# Redesigning a nanobody against a PRD domain-containing protein

Target, a PRD domain-containing protein from Propionibacteriaceae (possibly one domain of it): MFSQIFDIIEAEYGGPLERESMNVARFVTHLRYFFVRAHTGAQLADDTSTLLAAIRVAHPRADRCARRVRDVLEMRLDQPITEEETAYLTLHIARLSQPGRLT

Starting nanobody: QVQLQESGGGLVQAGGSLRLSCAASGSGITILWADWDRQAPGKQRELVATIYLGGTADYADSVKGRFTISRDNAKNTVYLQMNSLKPEDTAVYYCNAFILTGTGSGNDYWGQGTQVTVSS

Backbone model:
């Protein structure tokens, strides 16, 4: 599952992810948290209108990428993914594109 | 410009407690998401806790049951309550937040860290 997700992100951004980086490690950790919520029927479902608006203005490329990743996750989990979970996925993907911030 | 400032670190005996704060400066801001990370000497930085806009939280297995992340939106501050501290919890603790400034856009911000030292 993670390999397919990374392939989608690498295709969107036109290059390989540095798999040993802190940004990838944070992304994987956030995905694991999501998988636990999905497995236990506890997906985030609060009102996300403010979060979505901020993300769409700030990270339109990550939003497109997140929708493609969401489609794969919905197939693999055989359940819909909420808009709130998709919004946080967008932010996780946007953070992957921020190299060297913690030096 | 928005800045994040961690505070509340220090030296504490094993079994003790500390409360870290991460305060966001600026007017008209909203913290949409926040994380606490830590980095021990010679180790990679690891995610410790996350709080979402609606107040739901996630924790690393190593701290679950001992640490609690919370937020006070009126003060634009995120907290990490650390109980039952162990020497393994010794690290620099960093906050990270996605913050809305003004209308319709947000950005990521990072603090500079606060040292926590737990003596055995």

The site is mostly helical. It includes target arginines R26, R37 and R95, target rings H30, Y33 and Y88, and target leucines L44, L51 and L91. Below, residues belong to the binder unless marked as the target's, and numbering is sequential along each chain, not by an antibody scheme. None of these binders has been made or tested; all structures and outcomes are computed.

## Y52F/D58A/F98L/S105V

Problem: Y52 rests against target R37, L44 and Y88. D58 touches target Y33 and salt-bridges target R37, F98 touches target L91, and S105 has no steady partner. Is Y52F/D58A/F98L/S105V good or bad for binding?

Solution: Bad, by prediction, so the starting design remains the incumbent, the best so far. No reliable pose emerges to explain why.

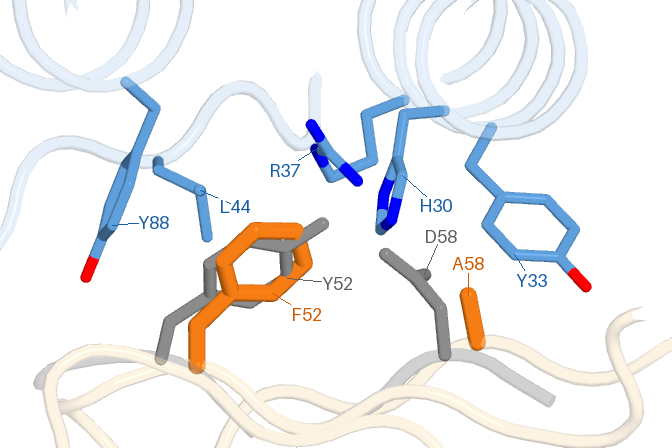
Y52F/D58A, with old side chains gray, new ones orange, and target residues including Y33, R37 and Y88 blue. Throughout, dashed lines are the polar contacts of just the one model drawn; the description keeps to bonds found in a majority of the models.

## D58S

Problem: D58, in CDR2, lies against target Y33 and pairs with target R37. Would the D58S variant bind less well than the incumbent?

Solution: No, it is predicted to bind better and becomes the incumbent. Serine keeps both partners, exchanging the salt bridge for a hydrogen bond. D35 gains a hydrogen bond to target H30 and binder T50 reaches target Y33, so the smaller residue may let its neighbours settle closer.

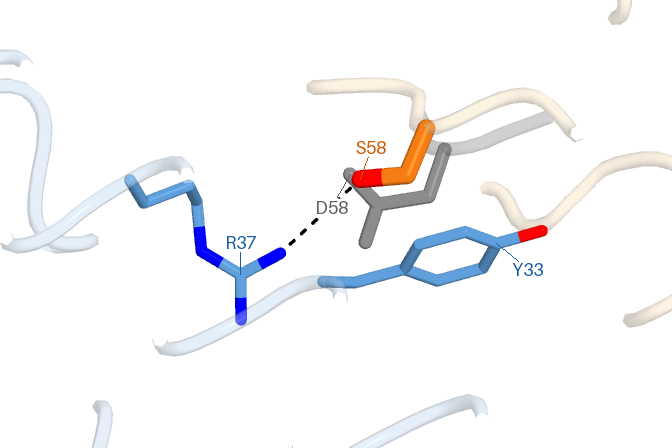
D58S beside target Y33 and R37.

## G54V/Y59A/G104D/D108E

Problem: G54 grazes target D46, Y59 target Y33, and G104 target A53 and A54, while D108 salt-bridges target R95. Does G54V/Y59A/G104D/D108E enhance binding?

Solution: No, predicted binding is greatly diminished. E108 keeps the bridge and V54 meets target D46 and T48, but Y52 loses its hydrogen bond to target R37 and L32 leaves target L51. Valine may displace CDR2, though no substitution is isolated.

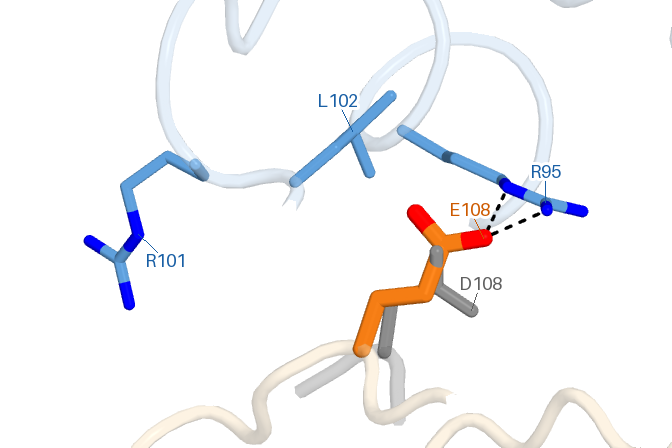
D108E with target R95, R101 and L102.

## G106S

Problem: G106, in CDR3, only brushes target H59. What would you expect from G106S?

Solution: Expect roughly unchanged binding; the incumbent stays. Serine hydrogen-bonds to target H59 through both backbone and side chain, perhaps merely replacing bonds to water.

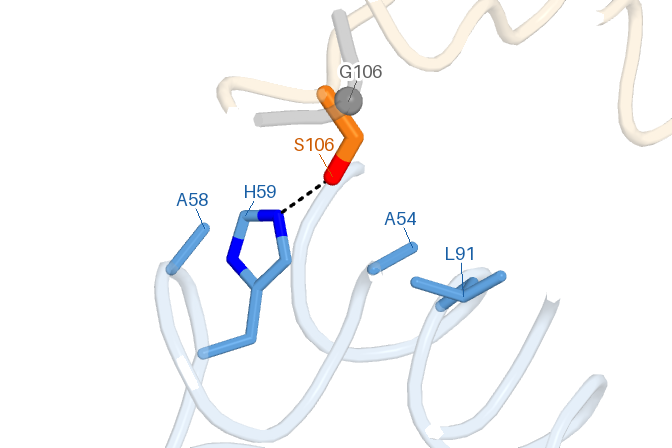
G106S near target A54, A58 and H59.

## D35E/G54Q/S58L/D108Q

Problem: D35 bonds to target R26, R95 and H30, and G54 skims target D46. S58 contacts target Y33 and R37, and D108 pairs with target R95. Is D35E/G54Q/S58L/D108Q good or bad for binding?

Solution: Very bad, as modelled. E35 preserves its bonds and Q54 rests on target D46, but L58 cannot hydrogen-bond to target R37, and neutral Q108 gives up the salt bridge. Loosening the hold on these arginines plausibly contributes.

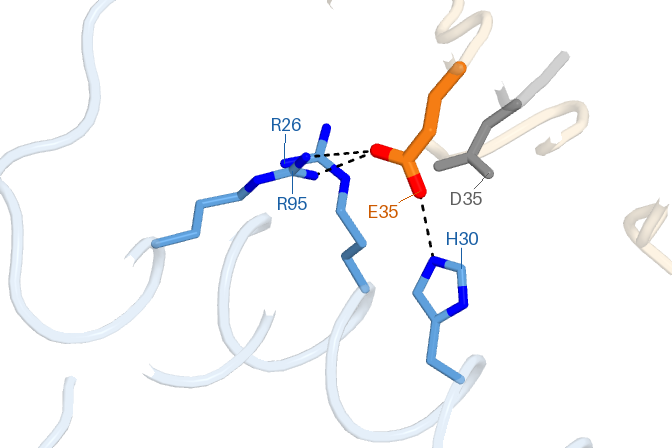
D35E among target R26, H30 and R95.

## Y52K/Y59W/F98Y/L100E

Problem: Y52 hydrogen-bonds to target R37, and Y59 grazes target Y33. F98 lies against target L91 and R95, and L100 against target A54. Would Y52K/Y59W/F98Y/L100E bind less well than the incumbent?

Solution: Yes, far less well in the prediction, with no dependable pose. Lysine near target R37 could be repelled, but the cause is unresolved.

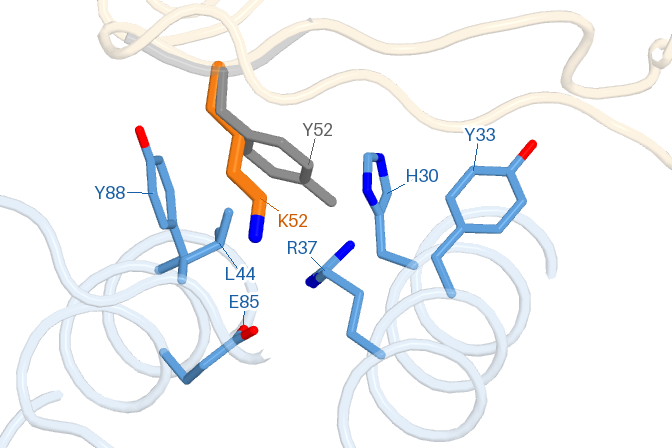
Y52K laid onto the earlier design's pose, near target R37, L44 and Y88.

## D35G/L53P/N96H/G106L

Problem: D35 and N96 both bond to target R26 and R95. L53 touches target T50, its backbone bonding to target Y88, and G106 brushes target H59. Is binding enhanced by D35G/L53P/N96H/G106L?

Solution: No, computed binding falls sharply. The pose shifts, and the polar bonds at positions 35, 53 and 96 disappear. New packing between L106 and target I55 and A58 apparently cannot compensate.

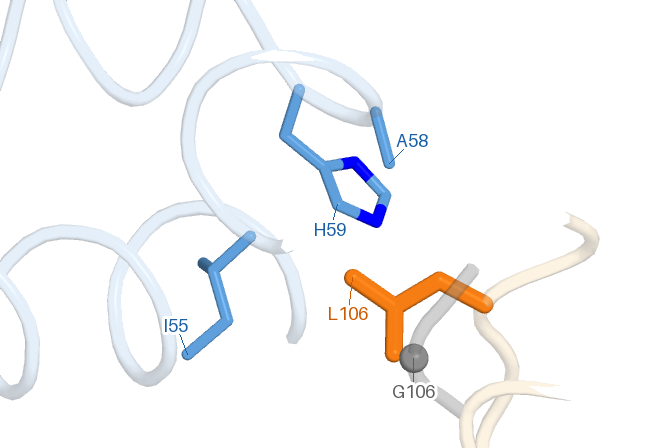
G106L beside target I55, A58 and H59.

## Y52I

Problem: Y52, in CDR2, sits among target R37, L44 and Y88, hydrogen-bonding to the arginine. What would you expect from Y52I?

Solution: Expect much weaker binding. No trustworthy pose results, but this lone substitution suggests that hydrophobicity is insufficient here: isoleucine lacks tyrosine's ring, reach and hydroxyl.

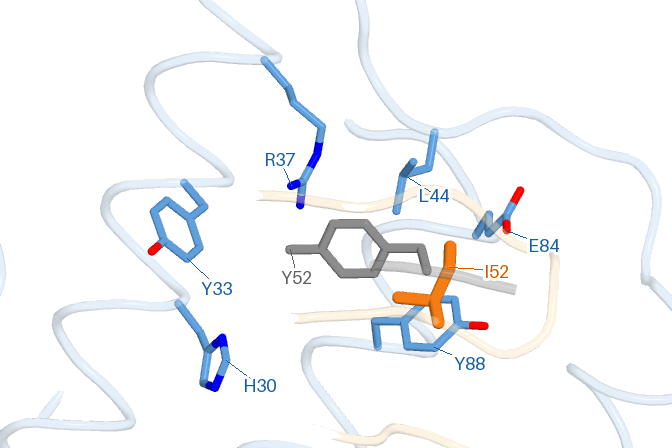
Y52I with target R37, L44 and Y88.

## D35Y

Problem: D35, in CDR1, salt-bridges target R26 and R95 and hydrogen-bonds to target H30. Good or bad for binding: D35Y?

Solution: Predicted to be very bad. The variant cannot be placed with confidence. A bulky, neutral ring probably crowds this spot while depriving the arginines of a countercharge.

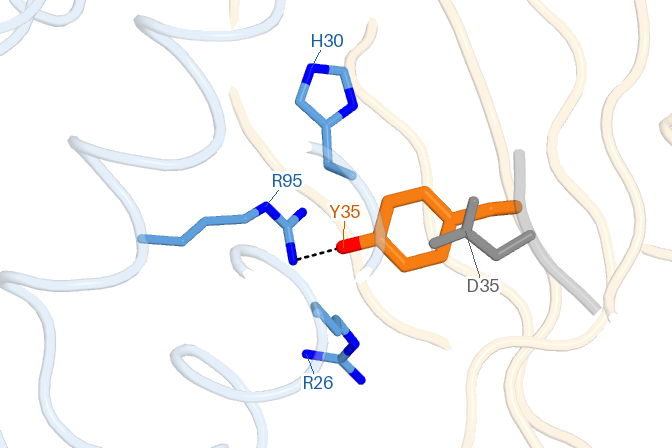
D35Y among target R26, H30 and R95.

## L53F

Problem: L53, in CDR2, touches target T50 and bonds through its backbone to target Y88. Would L53F bind less well than the incumbent?

Solution: Yes, much less well, as computed. The backbone bond survives but the packing is lost, as are hydrogen bonds from L32 to target Y88 and from N96 to target R26. Despite new contacts elsewhere, the larger ring seems to disturb the fit.

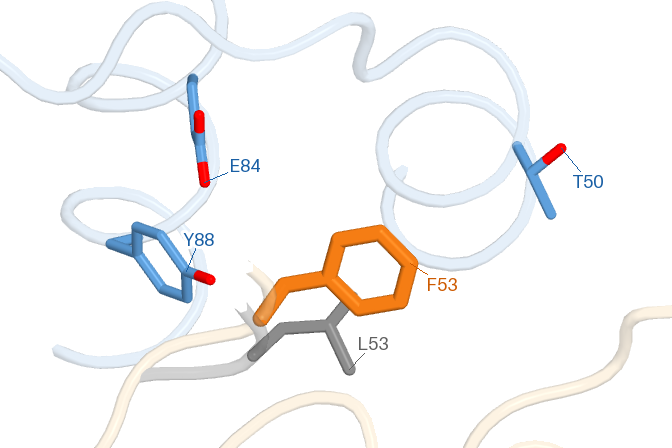
L53F near target T50, E84 and Y88.

## W33L/G54S/T56R/S58D

Problem: W33, in CDR1, lies against target Y88, L91, H92 and R95. In CDR2, G54 skims target D46, T56 touches target L44, and S58 contacts target Y33 and R37. Does W33L/G54S/T56R/S58D enhance binding?

Solution: Yes, predicted binding is enhanced, making this the incumbent. L33 retains target Y88 and L91, S54 hydrogen-bonds to target D46, and D58 restores its original salt bridge. R56 bonds to the backbone of target A42, although it approaches positively charged target R37. The new bonds to the target loop may outweigh that repulsion, but credit belongs to the set.

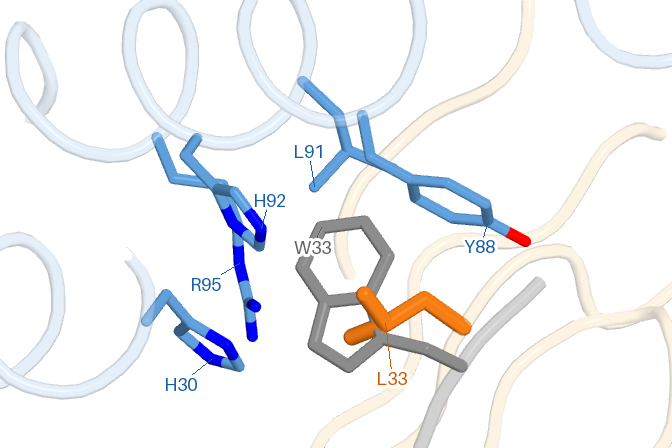
W33L with target Y88, L91, H92 and R95.

## L32K/Y52H/L53F/F98T

Problem: L32 contacts target L51, I55 and Y88, and Y52 bonds to target R37. L53 rests on target T48 and L51, and F98 on target L91. What would you expect from L32K/Y52H/L53F/F98T?

Solution: Expect far weaker binding. K32 gains a salt bridge to target D47, but H52 loses the arginine bond and F53 loses leucine's packing. Those losses likely matter, given the single substitutions at both positions.

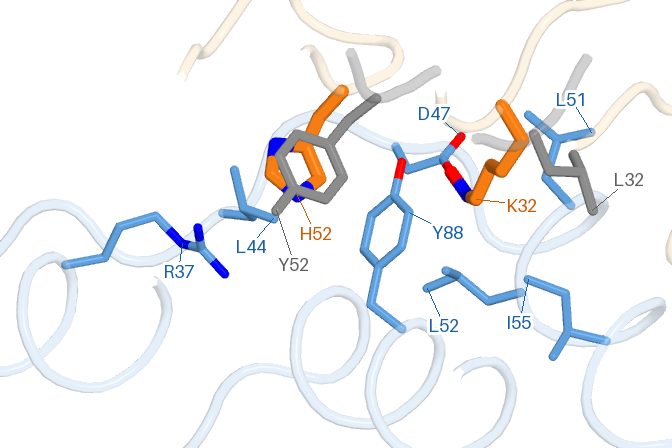
L32K/Y52H near target R37, D47, I55 and Y88.

## R56Y/L100I/G102S/D108S

Problem: R56 contacts target A42 and L44, close to target R37. L100 touches target A54, G102 has no steady partner, and D108 pairs with target R95. Is R56Y/L100I/G102S/D108S good or bad for binding?

Solution: Neither, by prediction, so the incumbent stays. Y56 lies against target R37 and L44 without charge repulsion. S108 loses the salt bridge while N96 gains a hydrogen bond to target R95, so gains and losses may cancel.

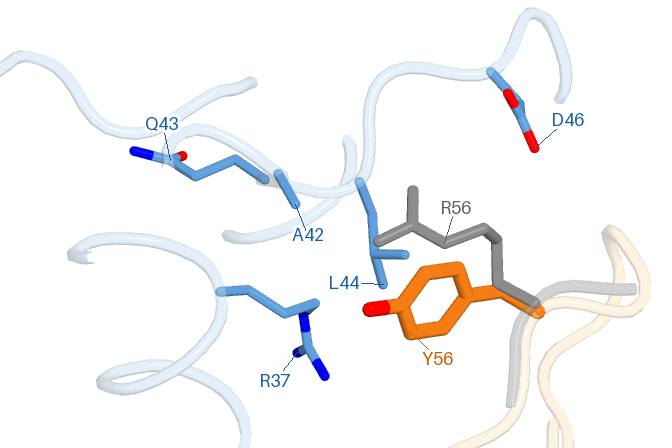
R56Y beside target R37, A42 and L44.

## T50N/Y52D/R56Y/D58V

Problem: In CDR2, T50 touches target H30, Y52 and D58 bond to target R37, and R56 bonds to target A42. Would T50N/Y52D/R56Y/D58V bind less well than the incumbent?

Solution: Yes, modelled binding is far weaker. The pose moves and Y56 takes over bonding to target R37, while D52 keeps only target Y88 and V58 forms no salt bridge. Removing Y52 is one plausible cause.

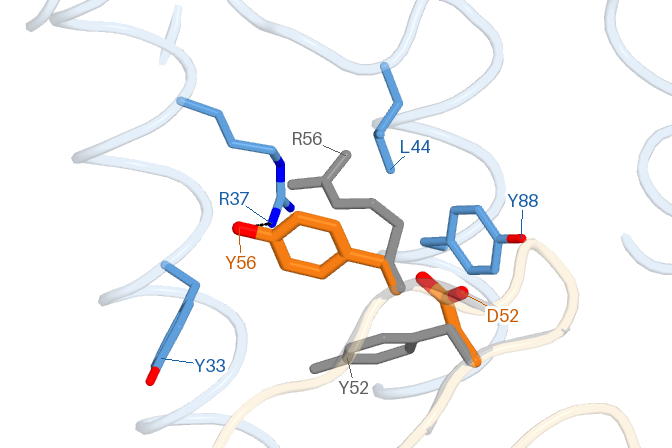
R56Y/Y52D near target Y33, R37 and Y88, with the old binder laid onto the new pose.

## N96G

Problem: In the incumbent, N96 of CDR3 makes only glancing contact with target R26 and R95. Is binding enhanced by N96G?

Solution: Yes, enhanced in the prediction, and this variant becomes the incumbent. Glycine makes no steady contact, but F98 now meets target R95, W110 target R26, and L32 target L91. Removing an underused side chain probably lets the surfaces draw together.

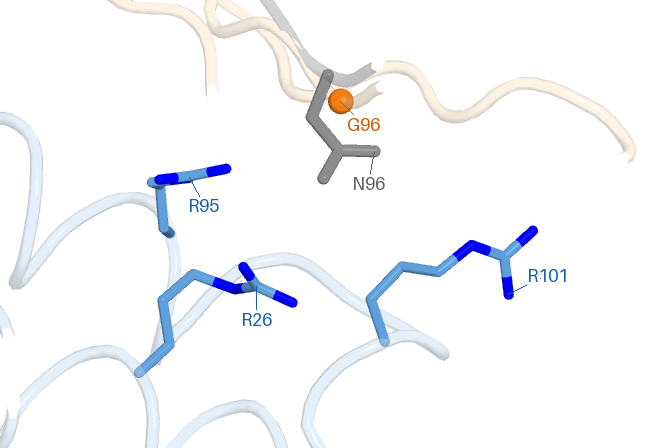
N96G with target R26, R95 and R101.

## L33A/Y59S/L100N/S105R

Problem: L33 rests on target Y88 and L91. Y59 grazes target Y33, L100 target L51 and A54, and S105 target A58. What would you expect from L33A/Y59S/L100N/S105R?

Solution: Expect weaker binding; the incumbent stays. A33 loses target Y88, and L32 its contacts with target Y88 and L91. New hydrogen bonds, including one from the S59 backbone to target Y33, seem not to repay the looser CDR1 fit.

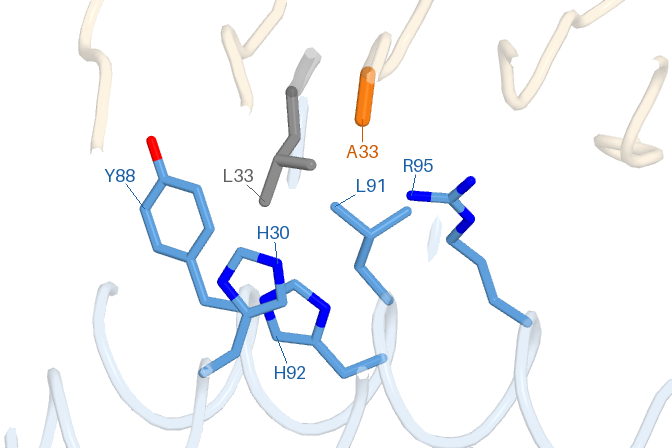
L33A near target Y88, L91 and H92.

## The overall best design

The best design carries W33L/G54S/T56R/N96G, with position 58 back at aspartate. It is predicted to bind far better than the start, through a confidently modelled interface.

Final sequence: QVQLQESGGGLVQAGGSLRLSCAASGSGITILLADWDRQAPGKQRELVATIYLSGRADYADSVKGRFTISRDNAKNTVYLQMNSLKPEDTAVYYCGAFILTGTGSGNDYWGQGTQVTVSS

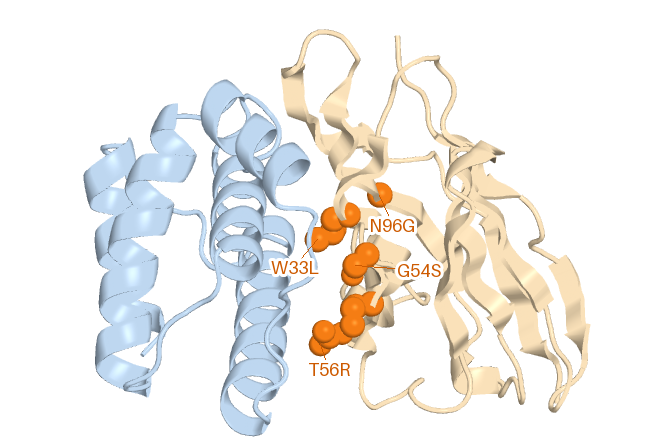
The final complex, target pale blue and binder pale orange, with side chains that differ from the start as orange spheres.

## What this target wants

The predictions favor acidic side chains facing the target's arginines, especially D35 between target R26 and R95, supported by D37 and D108. Position 58 accepts serine or aspartate, both able to bond to target R37.

They also favor tyrosine at 52 and leucine at 53, with L32, L33 and F98 covering the hydrophobic surface around target Y88 and L91. S54 and R56, favored as part of a set, add hydrogen bonds to the target loop, while glycine at 96 appears to make room for closer packing.

The predictions argue against removing the charge at 35, replacing Y52, or putting phenylalanine at 53. An extra hydrogen bond or salt bridge does not guarantee stronger predicted binding, particularly when existing contacts are lost with it.